The target is the protein component of ribonuclease P from Clostridia: MKNTVPLKKNSEFLRLYKKGKFFAGKNIVLYVMKNDLGINRLGITVGKKFGKSVKRNRMKRLIRENYRLYEEFVKKGYDLVFVARNTEQMPDFKDVKKEMKFLMKKLDIFEQEKYEQEKQSCLEDG

The starting binder is a 123-residue nanobody: QVQLQESGGGLVQAGGSLRVSCAASGRITSDYAMAWFRQAPGKEREFLAAMTWSGNTHYGDSVRGRFTISRDYAKNSVDLQLDGLRPEDTAVYYCAADNSKYIQLSPSDYDYWGQGTQVTVSS

Here is the predicted structure of the unmutated complex.
């Protein structure tokens, strides 16, 4: 990732949970808060009730991989925490991809025009 | 360790209002997320509202604008004000609690449950 570093300290997660803006989707809750760093910080929370470690690690990877695909189109200077919801069925990569974009748009941190313009450019070149 | 007791259910006419309350034993105010769910016969428990330890709230789509969750620290309770009630709101209303710092929306996220209180809305 070029413009994003990990959110590491528990106190930084707690600040987002307390003061951040958030929106809840079917499988994921997204918290965001502006920072003064000029870069993004990414946290991912998958609680123990989500499942055993293999399942939790898989969910973390799904979120991280999709974030990596979107990173260029995420507004800079934000702390983000994605929290996995405990649902009956684990979402697949496509489900997470769609939901993460939706959540970022709802929280006004997604550059939709830039995303669509680059997507159109790829189709014309391809 | 945490025991939850709902109260305030009953029979009410459509368009009316009702307040249900969830009293908790033990400490609720600093460490617990609280939520209200409901269950109509033959249906799964439906999320209504949640409040985090810090006072952030979230509402289910079906009740946004009609229901209001609030906390009374002195009574160690979390209340749900039910306004604009409809016959479709008829259900058993459940209070739930979990030791979580972020919003949780699924019944399986919650460790502690009350016995429920019946709300019946007549036309």

The site spans a target helix carrying Leu14, Tyr17 and Lys18, strands carrying Phe22, Ala24, Val29, Tyr31, Thr45 and Val83, a loop with Arg85 and Asn86, and Lys49 on another helix. The nanobody meets it mainly through CDR2 and CDR3. Numbering is sequential along each chain, with no antibody scheme.

Every structure and binding outcome here is computed, with no measurement behind it. Each variant is compared with the reference, the best design so far.

## Ser54Thr and Tyr102Trp

What do Ser54Thr and Tyr102Trp together do to binding? It is predicted to weaken. In the reference, binder Ser54 rests against target Lys18, while binder Tyr102 nestles among target Tyr17, Tyr31, Thr45 and Val83. Tryptophan may be too bulky there, but the variant cannot be placed reliably, and neither edit can be blamed alone.

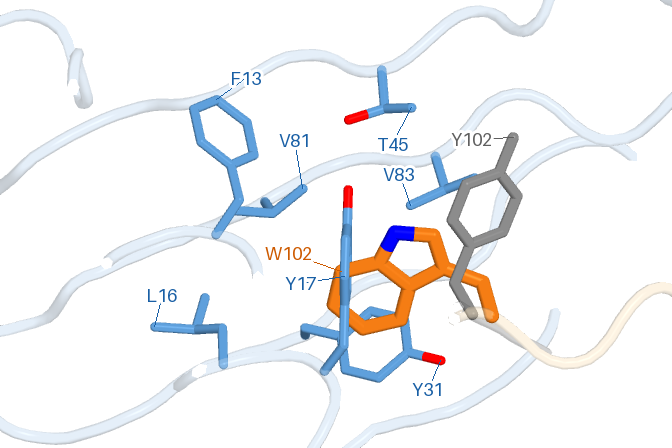
Tyr102Trp overlaid on the reference pose, with the old side chain gray, the new one orange, and target residues including Tyr17, Tyr31 and Val83 blue. Each close-up shows one of several predicted models, with close polar atoms joined by dashes; the text follows the consensus of the predictions, so the two can differ.

## Leu105Glu

How should Leu105Glu compare with the reference? Binding is predicted to be impaired. CDR3's Leu105 lies against target Arg85. Glutamate could in principle pair with that arginine, but no dependable pose emerges to support the idea.

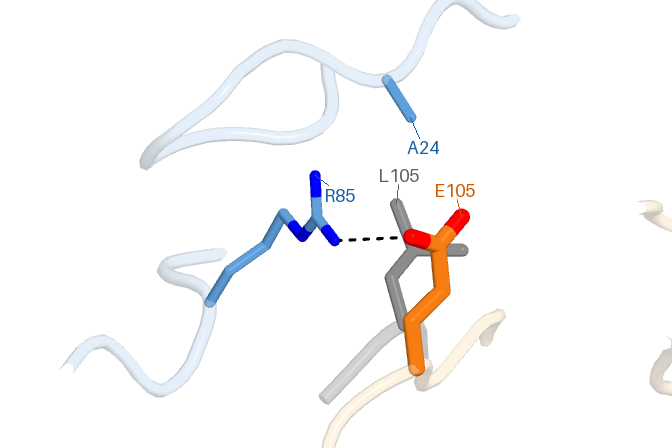
Leu105Glu beside target Ala24 and Arg85.

## Ser108Asp

Does Ser108Asp make the nanobody a weaker binder? Yes, according to the prediction. CDR3's Ser108 hydrogen-bonds to target Asn86. The variant's placement is uncertain, though a charge here may be costly to remove from water.

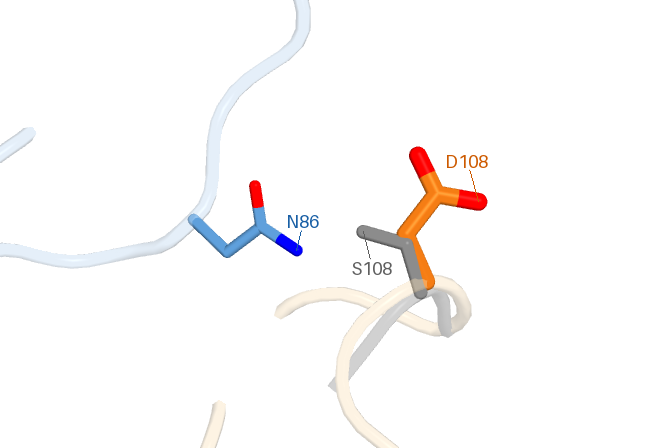
Ser108Asp overlaid on the reference pose, next to target Asn86.

## His58Leu

Should we expect His58Leu to boost binding? No, expect a decline. CDR2's His58 sits against target Phe22 and Ala24. Leucine gives no trustworthy pose, perhaps because this patch prefers a flat ring to a branched chain.

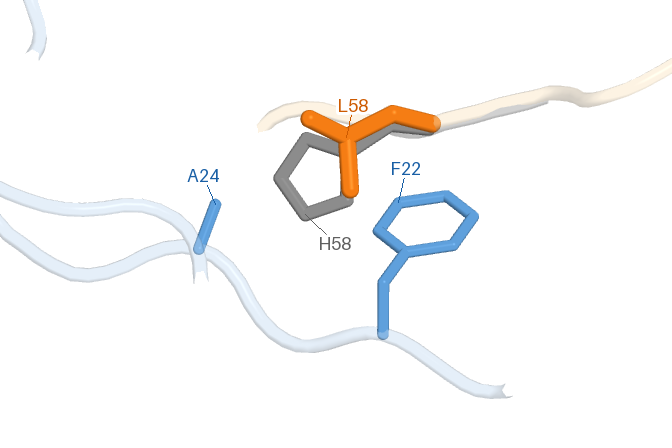
His58Leu overlaid on the reference pose, with target Phe22 and Ala24.

## Ser106Tyr

Does Ser106Tyr strengthen the nanobody's hold? No, predicted binding gets weaker. CDR3's Ser106 hydrogen-bonds to the backbone of target Asn86. A large ring may not fit so near that loop, although the modelled complex is too uncertain to tell.

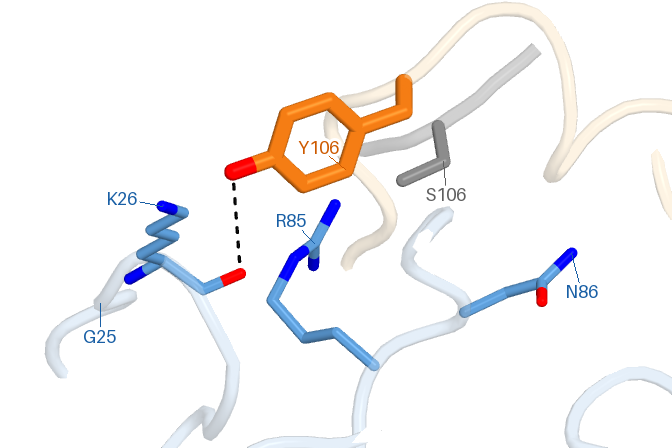
Ser106Tyr near target Gly25, Lys26, Arg85 and Asn86.

## Asn56Arg

What consequence does Asn56Arg have? Predicted binding becomes far stronger, and this variant is the new reference. CDR2's Asn56 touches target Phe22 and hydrogen-bonds to the backbone of Lys18. Arginine lies along both and hydrogen-bonds to the target backbone at Tyr17 and Gly20.

Backbone carbonyls near the end of a helix are good partners for a long, positive hydrogen-bond donor. That plausibly outweighs binder Ile103 losing touch with target Val29.

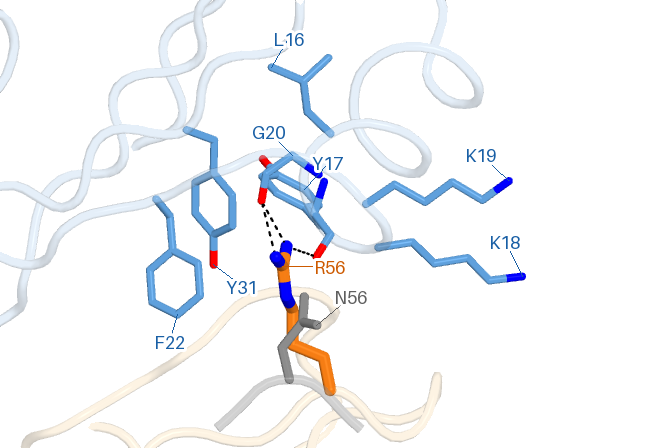
Asn56Arg among target Tyr17, Lys18, Gly20 and Phe22.

## Arg56Trp

What is the expected outcome of Arg56Trp? Binding is predicted to be severely impaired. Tryptophan is large but cannot reproduce arginine's spread of hydrogen bonds to target Tyr17 and Gly20, which may be why the variant finds no convincing pose.

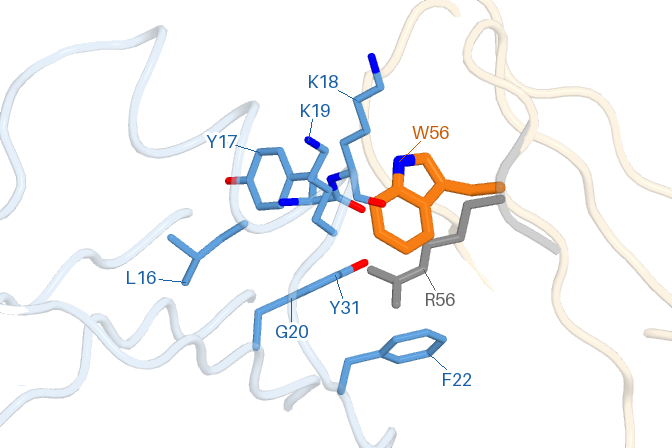
Arg56Trp overlaid on the reference pose, near target Tyr17, Gly20 and Phe22.

## His58Tyr and Ser108Val

Do His58Tyr and Ser108Val make a weaker binder? No, a stronger one is predicted, and both edits carry forward. Binder His58 now contacts only target Phe22, whereas tyrosine also reaches Ala24. Binder Val108 replaces serine's hydrogen bond to target Asn86 with simple packing. This variant alone cannot divide the credit.

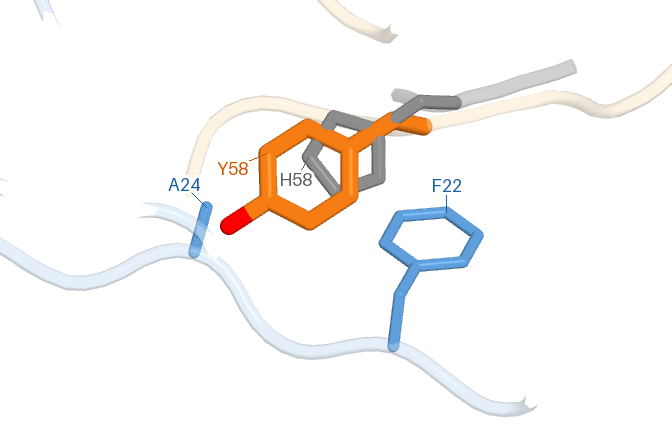
His58Tyr beside target Phe22 and Ala24.

## Tyr58His

Should we expect a boost from Tyr58His, with Val108 retained? No, expect a decline. Histidine only grazes target Phe22 and misses Ala24. Elsewhere, binder Asp109 loses its hydrogen bond and packing with target Asn86, while binder Lys101 gains contact with target Tyr17. The reversal indicates that Tyr58 contributes in its own right, so it stays.

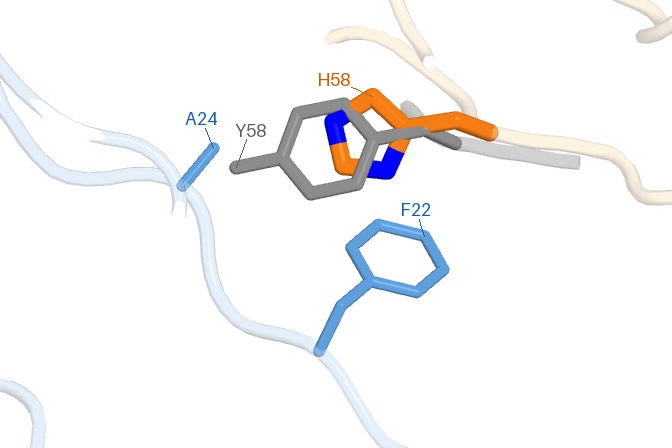
Tyr58His beside target Phe22 and Ala24.

## Leu105Gln

Does Leu105Gln tighten the nanobody's grip? No, predicted binding stays roughly where it is, and leucine remains. Glutamine hydrogen-bonds to target Arg85 where leucine leans on it, apparently an even trade. Binder Ile103 also regains target Val29, while binder Tyr58 loses target Ala24.

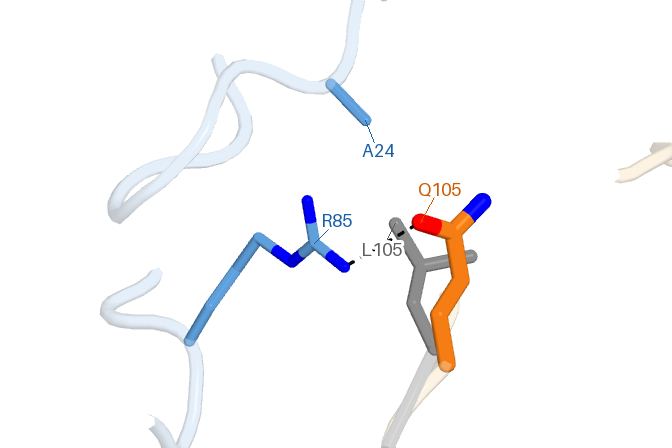
Leu105Gln with target Ala24 and Arg85.

## Ser54Arg and Tyr110Arg

What happens to binding with Ser54Arg and Tyr110Arg? It is computed to be far weaker. Binder Ser54 touches target Lys18, and CDR3's Tyr110 just brushes target Lys49. Both edits put positive charge near a lysine, so repulsion is plausible, but the pose is unreliable and their effects cannot be separated.

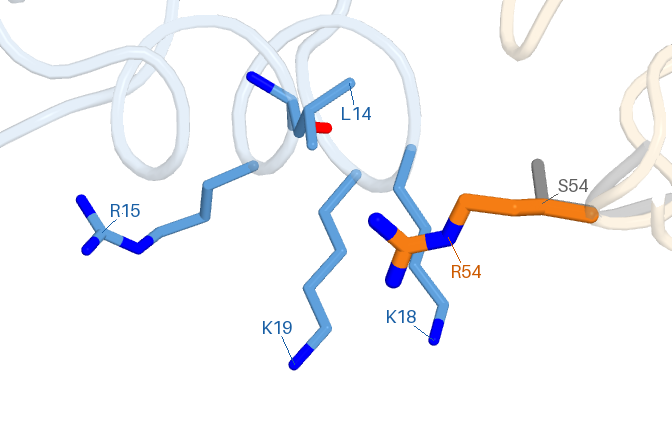
Ser54Arg overlaid on the reference pose, near target Leu14, Arg15, Lys18 and Lys19.

## Arg56Ile

How is Arg56Ile expected to fare against the reference? Predicted binding is much poorer, with no well-defined pose. Isoleucine's short, nonpolar side chain cannot donate hydrogen bonds to target Tyr17 and Gly20, a likely reason for the drop.

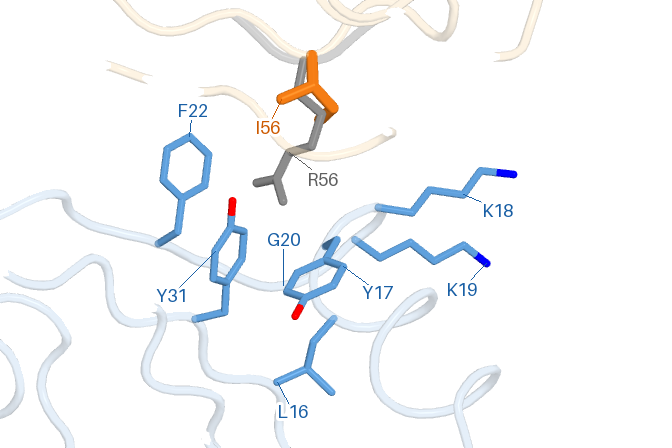
Arg56Ile overlaid on the reference pose, near target Tyr17, Gly20 and Phe22.

## Ser106Asp

Does Ser106Asp weaken the binder? No, predicted binding is about unchanged, and the reference stands. Binder Ser106 by now makes only glancing contact with target Asn86. Aspartate forms a salt bridge with target Arg85, while binder Asp109 stops packing against target Asn86. A new charge pair need not bring a net gain, since both partners give up contact with water.

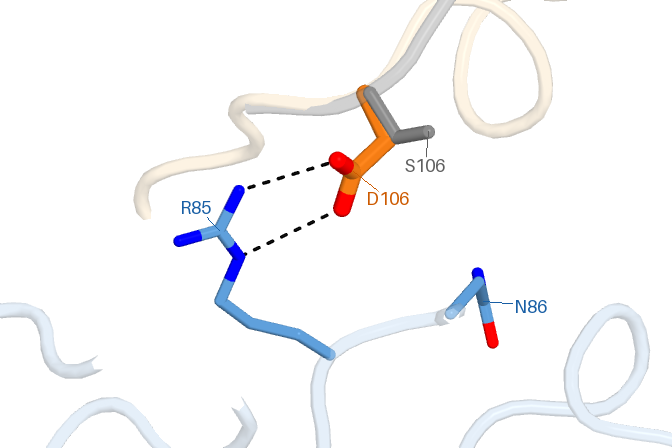
Ser106Asp beside target Arg85 and Asn86.

## Arg56Met and Leu105Gln

Should Arg56Met with Leu105Gln boost binding? No, expect a steep decline. Methionine still touches target Phe22 but loses Lys18 and the backbone bonds to Tyr17 and Gly20. Binder Gln105 again hydrogen-bonds to target Arg85, and the binder's Tyr58 and Asp109 lose packing with target Ala24 and Asn86, respectively. Since Leu105Gln alone is about neutral, Arg56Met is the probable cause.

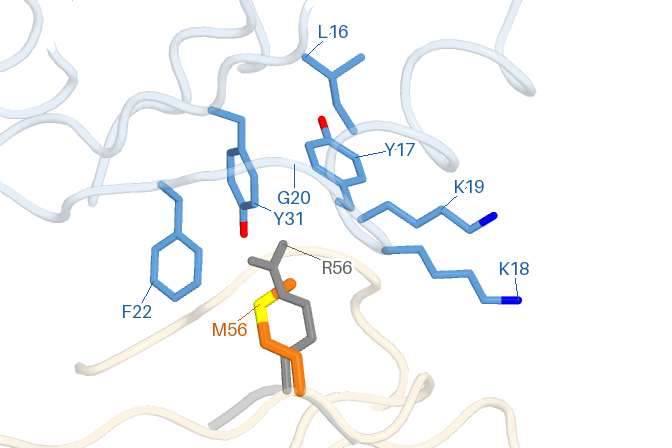
Arg56Met among target Tyr17, Lys18, Gly20 and Phe22.

## Tyr102Asn

Does Tyr102Asn strengthen the hold on the target? No, predicted binding gets far weaker. CDR3's Tyr102 sets its ring among target Tyr17, Tyr31, Thr45 and Val83, whereas the asparagine variant has no reliable placement. A small, polar side chain probably leaves this largely nonpolar pocket unfilled.

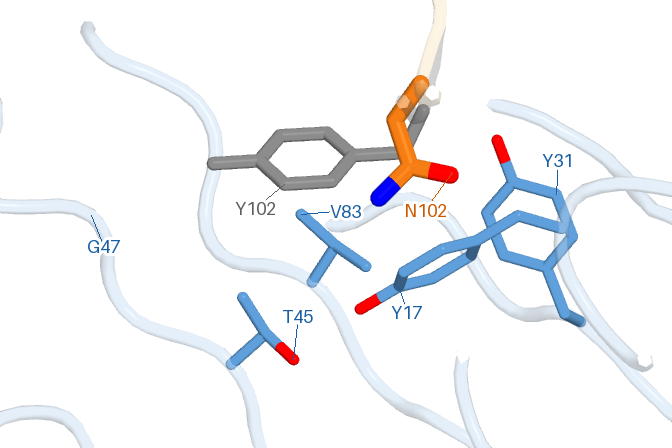
Tyr102Asn overlaid on the reference pose, among target Tyr17, Tyr31, Thr45 and Val83.

## Leu105Phe

What does Leu105Phe do to binding? Modelled binding improves, and this becomes the reference. Phenylalanine keeps leucine's contact with target Arg85 and extends to Ala24 and Val29. The larger ring seems to cover a nonpolar patch that leucine leaves open.

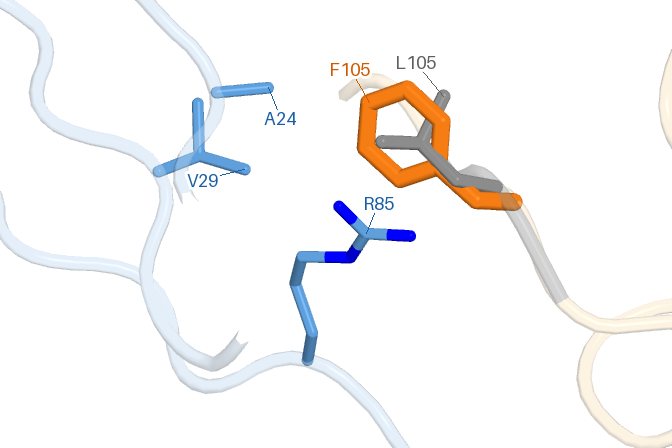
Leu105Phe with target Ala24, Val29 and Arg85.

## Lys101Met

How should Lys101Met compare with the reference? Binding is predicted to weaken, so lysine stays. CDR3's Lys101 lies against target Leu14, and methionine touches both Leu14 and Tyr17. These contacts do not explain the decline.

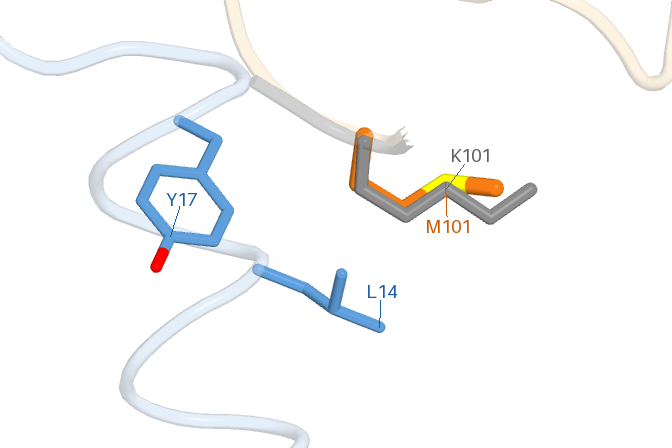
Lys101Met beside target Leu14 and Tyr17.

## Asp111Ser

Does Asp111Ser make the nanobody a weaker binder? No, a stronger one is predicted, and the edit is kept. The salt bridge from CDR3's Asp111 to target Lys49 becomes a hydrogen bond, and binder Lys101 gains contact with target Tyr17. Binder Asp98 already pairs with target Lys49, so a second acid may be unnecessary.

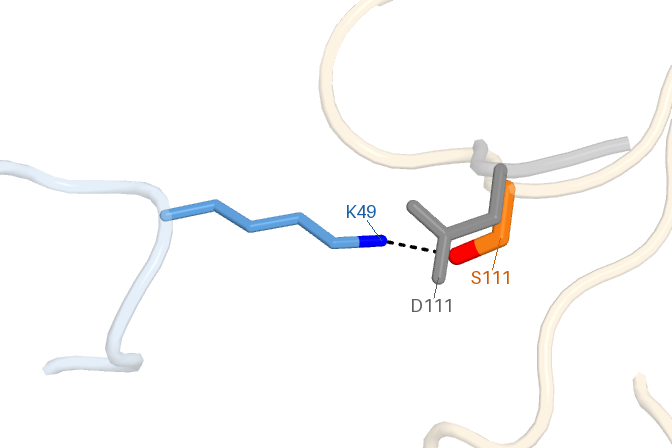
Asp111Ser beside target Lys49.

## The resulting design

The best design overall carries Asn56Arg, His58Tyr, Leu105Phe, Ser108Val and Asp111Ser: QVQLQESGGGLVQAGGSLRVSCAASGRITSDYAMAWFRQAPGKEREFLAAMTWSGRTYYGDSVRGRFTISRDYAKNSVDLQLDGLRPEDTAVYYCAADNSKYIQFSPVDYSYWGQGTQVTVSS

Its interface is modelled with confidence, and it is predicted to bind far better than the starting nanobody.

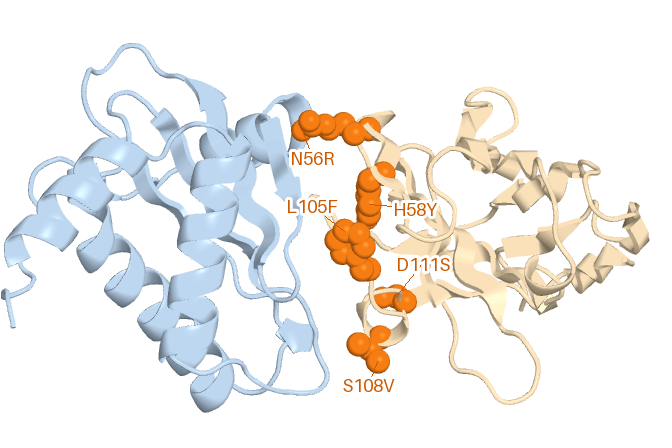
The final complex, with the target pale blue, the binder pale orange and side chains that differ from the start as orange spheres.

## What the predictions favor

The clearest preference is for arginine at binder position 56, reaching the target backbone at Tyr17 and Gly20. The predictions also favor aromatic rings over the target's strands: binder Tyr102 among target Tyr17, Tyr31, Thr45 and Val83, and binder Phe105 against target Ala24 and Arg85, though its Val29 contact is absent from the final model. Tyrosine is preferred at binder position 58 too, even though it is not among the final contacts.

Near target Lys49, the favored binder pairing is Asp98 with a neutral serine at 111. Beside target Leu14, lysine beats methionine at binder position 101. Binder Trp53, Asp98, Ile103 and Asp109 all make contacts but are never edited, and Val108 has no demonstrated benefit of its own.

The predictions argue against hydrophobic replacements for binder Arg56, and against Leu58, Asn102, Glu105, Tyr106 and Asp108. They also disfavor the pairs Thr54 with Trp102 and Arg54 with Arg110. New polar bonds to target Arg85 only break even, so that part of the site appears better served by broad nonpolar contact.